User: The target is an archaeal dihydrofolate reductase, and the binder is a 65-residue minibinder.

Target sequence: MIAIVVAMTKKGKVIGKDGRLPWDIPEELSHFRKLTKGGAIIMGRKTYESIGHPLPGRPNIVVSRNAGKVPGCEVAGSVPEAVEMAKKHHRDIFIIGGAQIARESFALADTMMLSYIRKDYPGDTFFPEFAEKEWAVEERRDFPEFEFVVYRKRH

Starting binder: EKDRIFVYYFKVKLNNGEYLFLYFKHRGKKHSRTRAKLVILDYLEEKGLKADAKDVKLEIKEVKQ

Here is the predicted structure of the unmutated complex.
């Protein structure tokens, strides 16, 4: 499984402001951690810098055009390269953002696991538009502060 | 912003009811509260310690030079 895992505001699809998440929702954090546990992680350089640490106990692959090393992570020059590197670990693959990485991942992912935050938050970074006709809703779950939706790619 | 230093003070109630107090220093851009909590929860899990996200209290202070 190659899954995009991202939280955004339901209205406006905000995923960040000034390189940070504008919300603090413990139940969504717990949900994210459960979804991605034990999988290989792909993230952009800016997302890695915002987290500041590799996610322990699993492969972490950072997408960056710069050749610099990232301690505790593998580095790929592109999303397709990162996916090929991640496949070698024989685990589910989770692409966790940001916006540019998600945009480049729609062609490669078979699944999207999206959290839609109910409250409005201002932001400067947004989840990219995707061809909704290419994706089928497989699951919806309501939480007090967000709706969780699983999409599967149609053939 | 690359030379700014932030200290993240955590008070964590573990699932066994015990409290753990710890801190990290980070040079660079300030983390969001959610991402700082992600880091500490994953760190604790690696050490075999269990806590829920709701049981993590966080205070962030900038170190002034």
């Amino acid at each position: 499984m190659i899954a995009i895992v991202v939280a955004m505001t339901k209205k406006g699809k905000v995923i960040g402001k000034d390189g940070r998440l504008p919300w603090d929702i413990p139940e969504e954090l717990s949900h994210f951690r459960k979804l991605t546990k034990g999988g290989a992680i792909i993230m952009g350089r800016k997302t890695y810098e915002s987290i500041g640490h590799p996610l322990p106990g699993r492969p972490n692959i950072v997408v960056s055009r710069n050749a610099g090393k990232v301690p505790g992570c593998e580095v790929a020059g592109s999303v397709p390269e990162a996916v090929e590197m991640a496949k070698k670990h024989h685990r589910d693959i989770f692409i966790i953002g940001g916006a540019q990485i998600a945009r480049e991942s729609f062609a490669l992912a078979d699944t999207m696991m999206l959290s839609y935050i109910r409250k409005d938050y201002p932001g400067d970074t947004f989840f990219p538009e995707f061809a909704e006709k290419e994706w089928a809703v497989e699951e919806r779950r309501d939480f007090p502060e967000f709706e969780f939706v699983v999409y599967r790619k149609r053939h | 912003e690359k030379d700014r230093i932030f200290v993240y003070y955590f008070k964590v109630k573990l699932n066994n009811g015990e409290y753990l107090f710890l801190y990290f220093k980070h040079r660079g851009k300030k983390h969001s509260r959610t991402r700082a909590k992600l880091v500490i929860l994953d760190y604790l899990e690696e050490k075999g310690l269990k806590a829920d996200a709701k049981d993590v209290k966080l205070e962030i202070k900038e170190v002034k030079q």

What is the site like?

Reply: It combines target helix residues, including Leu29, Phe32, Arg33, Ser50 and Ile51, with loop residues such as Arg20, Leu21, Asp24, Leu55, Pro56 and Arg58. The binder meets it with its first helix and nearby loops. All structures and outcomes here are computed, not measured. Each design is compared with the incumbent, the best so far.

User: Does the p.Ala53Glu variant bind the target less well than the incumbent?

Reply: Yes, less well by prediction. The binder's loop residue Ala53 rests against target Pro26 and Leu29. Glutamate yields no reliable pose, so its contacts are unknown, but a long, charged side chain may suit that nonpolar spot poorly.

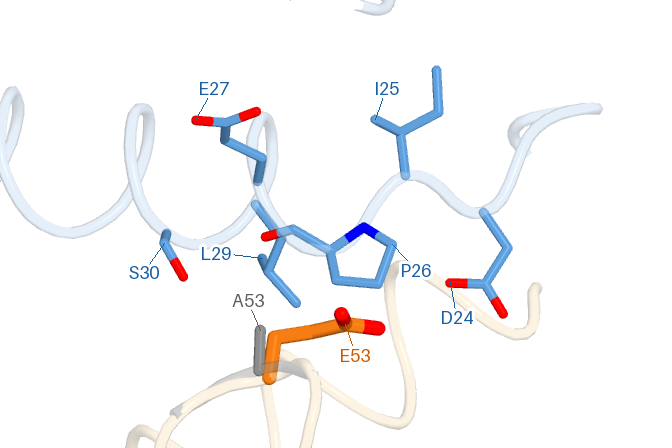
The p.Ala53Glu variant laid onto the earlier pose near target Pro26 and Leu29, with the old side chain gray, the new one orange and target residues blue. Here and below, any dashes link polar atoms that lie close in one sampled model; the text goes by what most predictions agree on, which may be fewer bonds.

User: Would p.Ala53Gly bind weaker than the incumbent, or stronger?

Reply: Weaker, most likely, and again the model cannot place the binder with confidence. Glycine removes the methyl group touching target Pro26 and Leu29 and may loosen the loop. Both results suggest a preference for a small nonpolar side chain.

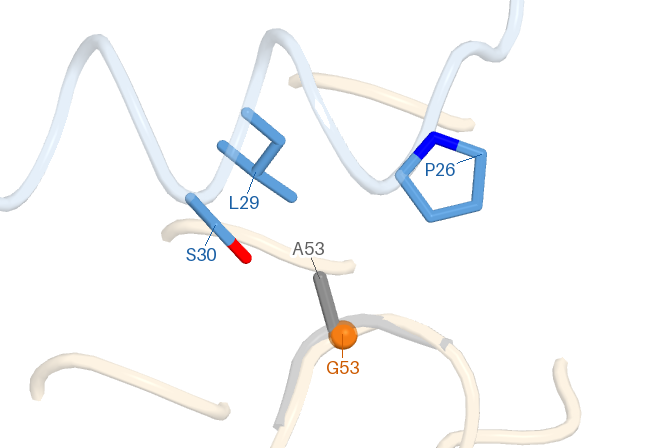
The p.Ala53Gly variant laid onto the earlier pose near target Pro26, Leu29 and Ser30.

User: Say whether p.Lys29Arg hurts or helps binding.

Reply: Neither, in the prediction. The binder's loop Lys29 hydrogen-bonds to the backbone of target Asp18, whereas arginine only grazes Asp18, Gly19 and Arg20. Binder His31 also loses its bond to the target's Ser50 backbone. Neither bond seems essential.

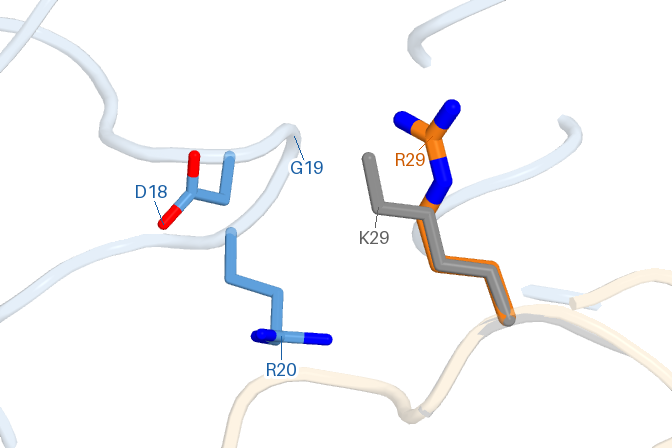
Close-up of p.Lys29Arg with target Asp18, Gly19 and Arg20.

User: What's the verdict on p.Asp42Thr?

Reply: Neutral, with predicted binding about unchanged. Asp42, in the binder's helix, forms salt bridges with target Arg33 and Arg58 and touches Pro56. Threonine gives up the bridges but lies against Leu55 as well as Pro56, while other contacts shift. Its nonpolar contact may offset the lost charge pairing.

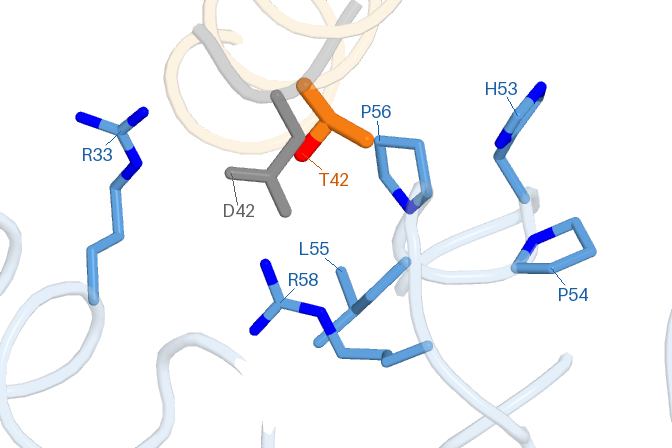
Close-up of p.Asp42Thr with target Arg33, Leu55, Pro56 and Arg58.

User: Does the p.Leu38Tyr variant bind less well than the incumbent?

Reply: Yes, it is predicted to bind less well. The binder's helical Leu38 nestles among target Leu29, Phe32, Arg33 and Leu55. No dependable pose emerges for tyrosine, whose ring and hydroxyl may be too bulky and polar for this largely hydrophobic patch.

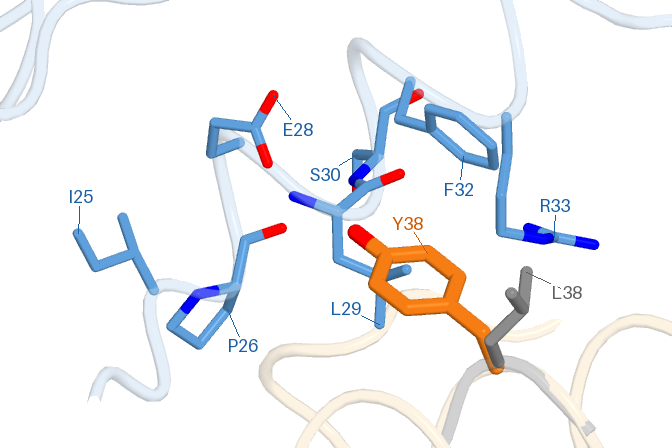
The p.Leu38Tyr variant laid onto the earlier pose near target Leu29, Phe32 and Arg33.

User: Would p.Lys37Ser bind weaker or stronger?

Reply: Weaker, the model suggests. Lys37 reaches from the binder's helix to form a salt bridge with target Asp24. The variant's placement is uncertain, but serine is short and uncharged, so losing that bridge is a plausible cause.

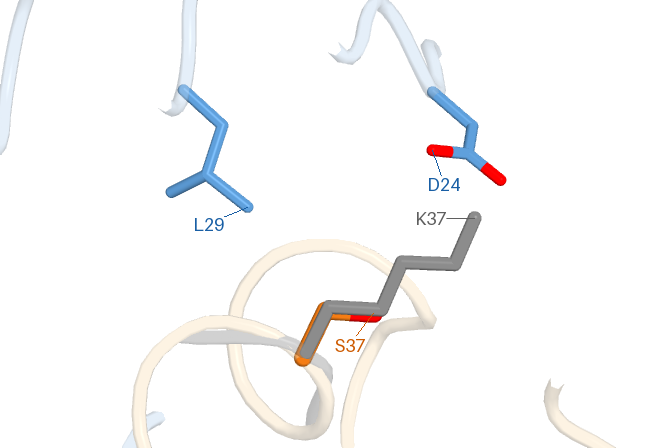
The p.Lys37Ser variant laid onto the earlier pose near target Asp24 and Leu29.

User: Does p.Lys30Ala hurt or help?

Reply: Neither, by prediction. The binder's loop Lys30 only brushes target Arg20, as does alanine, so the lysine appears to contribute little. The starting design remains the incumbent.

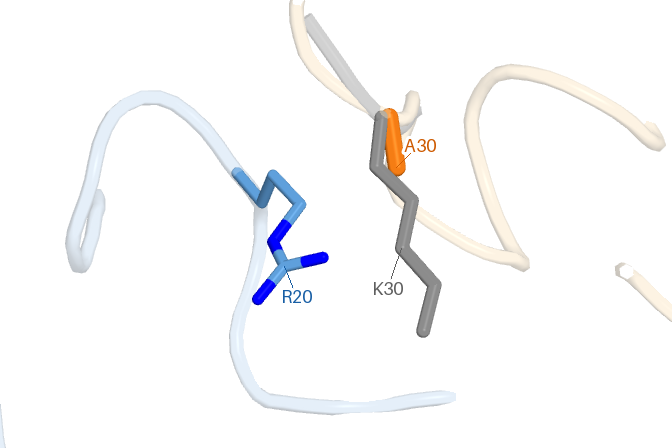
Close-up of p.Lys30Ala with target Arg20.

User: What's the verdict on p.Lys30Gln?

Reply: Favourable: predicted binding improves, and this design becomes the incumbent. Like lysine, glutamine makes only glancing contact with target Arg20, so the contacts don't explain the gain. Removing a positive charge beside arginine cannot be the whole reason, since alanine does that too.

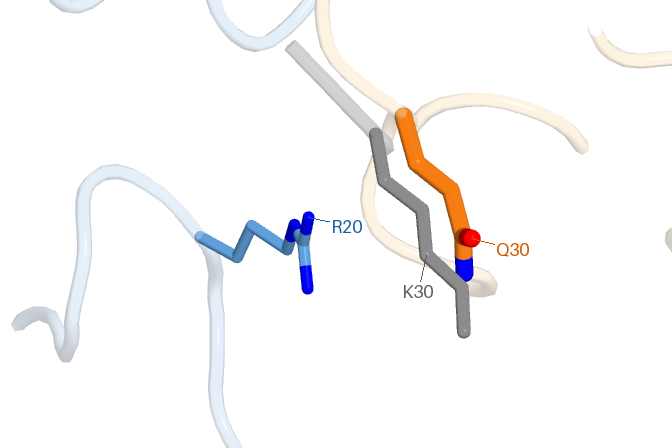
Close-up of p.Lys30Gln with target Arg20.

User: Does adding p.Ser32Asp make it bind less well?

Reply: No, it is predicted to bind better. The binder's Ser32, in the loop just before the helix, touches target Arg20 and Leu21. Aspartate keeps those contacts and adds hydrogen bonds to the Leu21 backbone and to Ser50, although binder Arg33 loses some contact with target Asp24. Linking two sides of the site probably helps. The incumbent now carries Gln30 and Asp32.

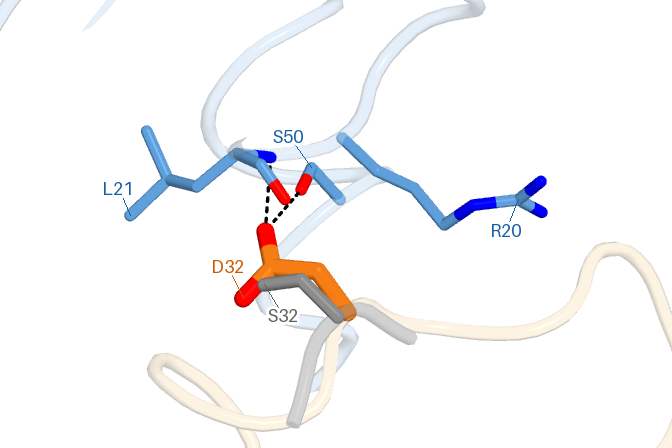
Close-up of p.Ser32Asp with target Arg20, Leu21 and Ser50.

User: On this incumbent, would p.Ala53Glu bind weaker or stronger?

Reply: Weaker, most likely. This time there is a modelled pose: glutamate keeps alanine's contacts with target Pro26 and Leu29, and gains a hydrogen bond to Ser30 and a salt bridge with target Arg33. However, the binder's own Arg33 loses its bridge to target Asp24, and binder Asp32 swaps its Ser50 hydrogen bond for one between backbones. Accommodating glutamate may cost more than its new bonds return.

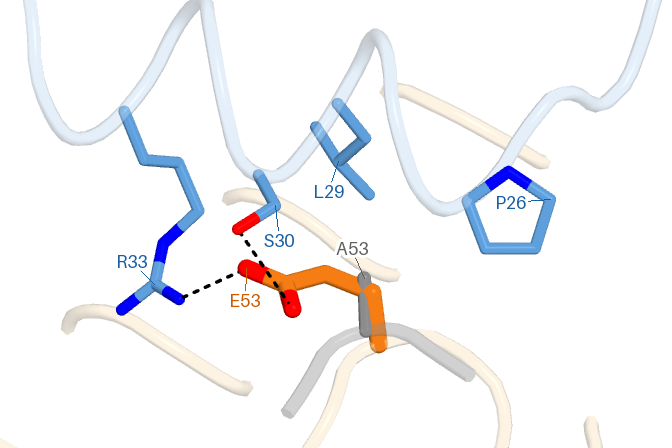
Close-up of p.Ala53Glu with target Pro26, Leu29, Ser30 and Arg33.

User: Say whether p.Glu46Gln hurts or helps.

Reply: Neither, as modelled. The binder's helical Glu46 lies against target Pro56 and Gly57, and so does the similarly sized glutamine, suggesting that the charge is dispensable. Binder Asp32 makes the same switch at target Ser50 here, so that switch alone seems harmless.

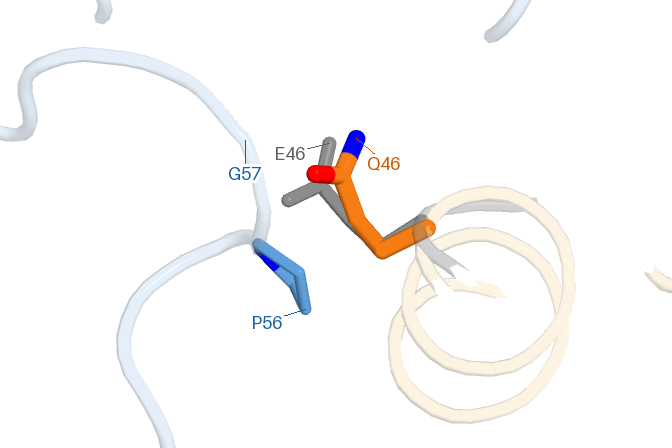
Close-up of p.Glu46Gln with target Pro56 and Gly57.

User: What's the verdict on p.Asp42Gln?

Reply: Unfavourable, with much weaker predicted binding. Glutamine still touches target Pro56, but a hydrogen bond to Arg58 replaces the salt bridges with target Arg33 and Arg58. It lacks both aspartate's charge and threonine's contact with Leu55, and its extra length may fit poorly.

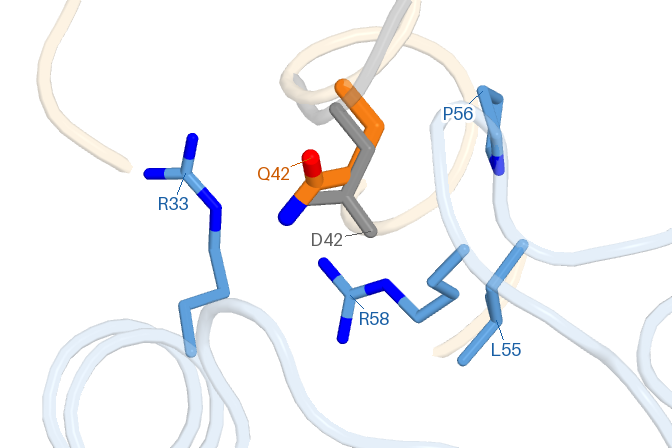
Close-up of p.Asp42Gln with target Arg33, Leu55, Pro56 and Arg58.

User: Does the p.Leu38Lys variant bind less well than the incumbent?

Reply: Yes, far less well in the prediction, and it settles into no trustworthy pose. Lysine would bring a positive charge among target Leu29, Phe32 and Leu55, and close to target Arg33. Together with tyrosine, this suggests that the patch needs leucine's shape and hydrophobicity.

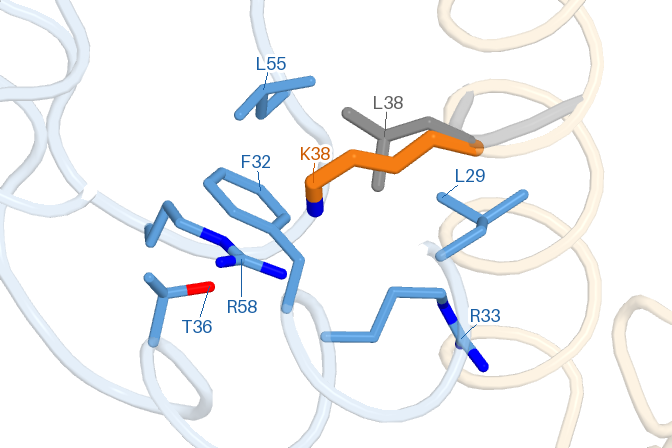
The p.Leu38Lys variant laid onto the earlier pose near target Leu29, Phe32, Arg33 and Leu55.

User: Would p.Asp42Ala bind weaker or stronger?

Reply: Weaker is the expectation. Alanine keeps the contact with target Pro56 but loses both salt bridges, with mixed gains and losses elsewhere. Position 42 seems to need either the charge or compensating contact like threonine's, though threonine was assessed against an earlier incumbent.

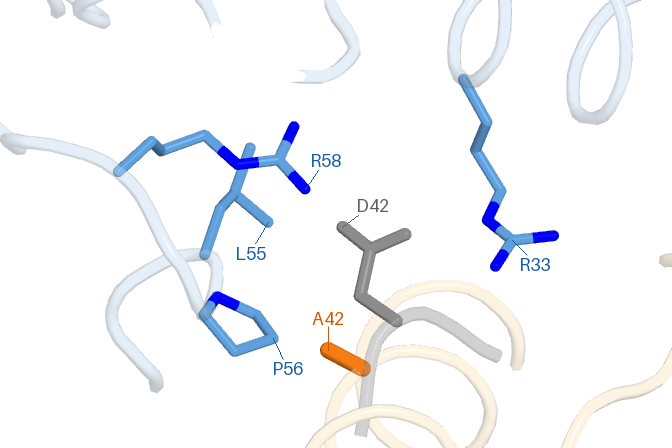
Close-up of p.Asp42Ala with target Arg33, Leu55, Pro56 and Arg58.

User: Does p.Lys54Arg hurt or help?

Reply: Neither, by prediction. The binder's loop Lys54 skims target Pro26, and arginine leans on it more fully. That extra contact is apparently too peripheral to matter, and the incumbent stays.

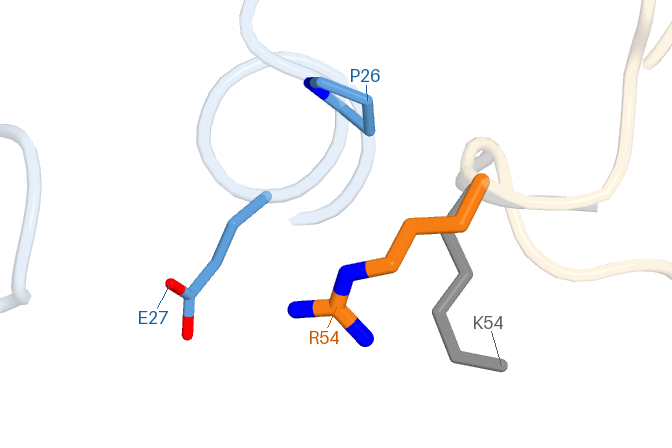
Close-up of p.Lys54Arg with target Pro26 and Glu27.

User: What's the verdict on p.His31Leu?

Reply: Favourable: predicted binding improves greatly, making this the new incumbent. In the preceding incumbent, the binder's loop His31 hydrogen-bonds to the backbone of target Glu49 and touches Ile51 and Gly52. Leucine drops that bond and sits against Ser50, Ile51 and Gly52, while binder Asp32 again bonds to target Ser50 backbone to backbone. A nonpolar fit is probably worth more here than histidine's hydrogen bond.

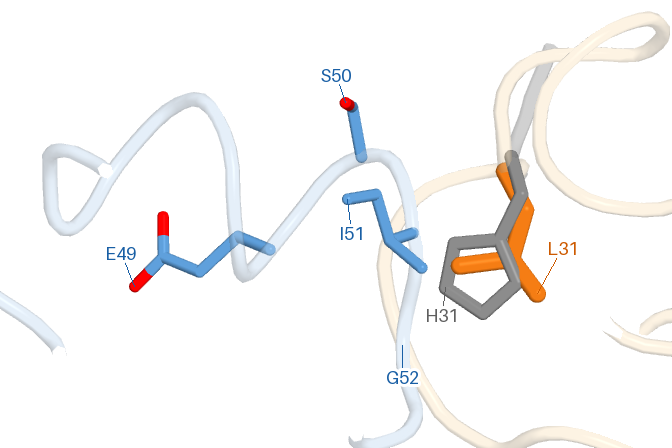
Close-up of p.His31Leu with target Glu49, Ser50, Ile51 and Gly52.

User: Which design is best overall?

Reply: The one carrying p.Lys30Gln, p.His31Leu and p.Ser32Asp, all in the loop before the helix. It is predicted to bind far better than the start, with a confidently modelled interface.

Final binder: EKDRIFVYYFKVKLNNGEYLFLYFKHRGKQLDRTRAKLVILDYLEEKGLKADAKDVKLEIKEVKQ

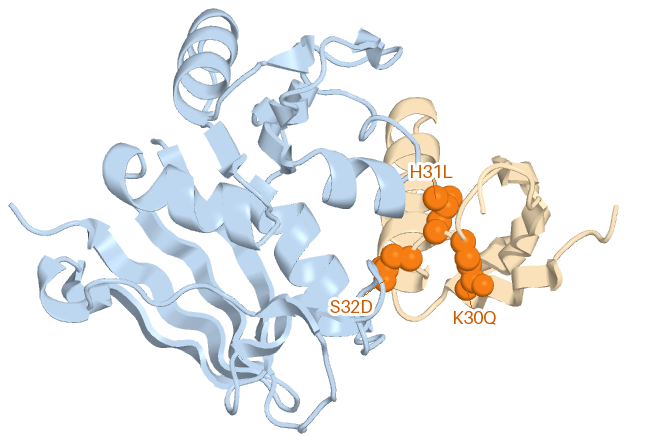
The whole final complex, with the target pale blue, the binder pale orange and side chains that differ from the start as orange spheres.

User: What does this target want from a binder?

Reply: The predictions favor nonpolar side chains of the appropriate size: Leu38 against target Leu29, Phe32 and Leu55, Leu31 along target Ser50 to Gly52, and Ala53 beside target Pro26 and Leu29.

Around these, they favor binder Asp32 bonding to target Leu21 and Ser50, binder Lys37 pairing with target Asp24, and binder Asp42 pairing with target Arg33 and Arg58, with threonine a possible substitute at 42. Binder Thr34, Arg35, Val39, Leu41 and Glu45 also form part of the interface, but their importance is untested. Glutamine is favored at binder position 30 for unclear reasons, while 29, 46 and 54 tolerate conservative substitutions.

On the binder, the predictions argue against tyrosine or lysine at 38, glutamate or glycine at 53, serine at 37, and glutamine or alanine at 42.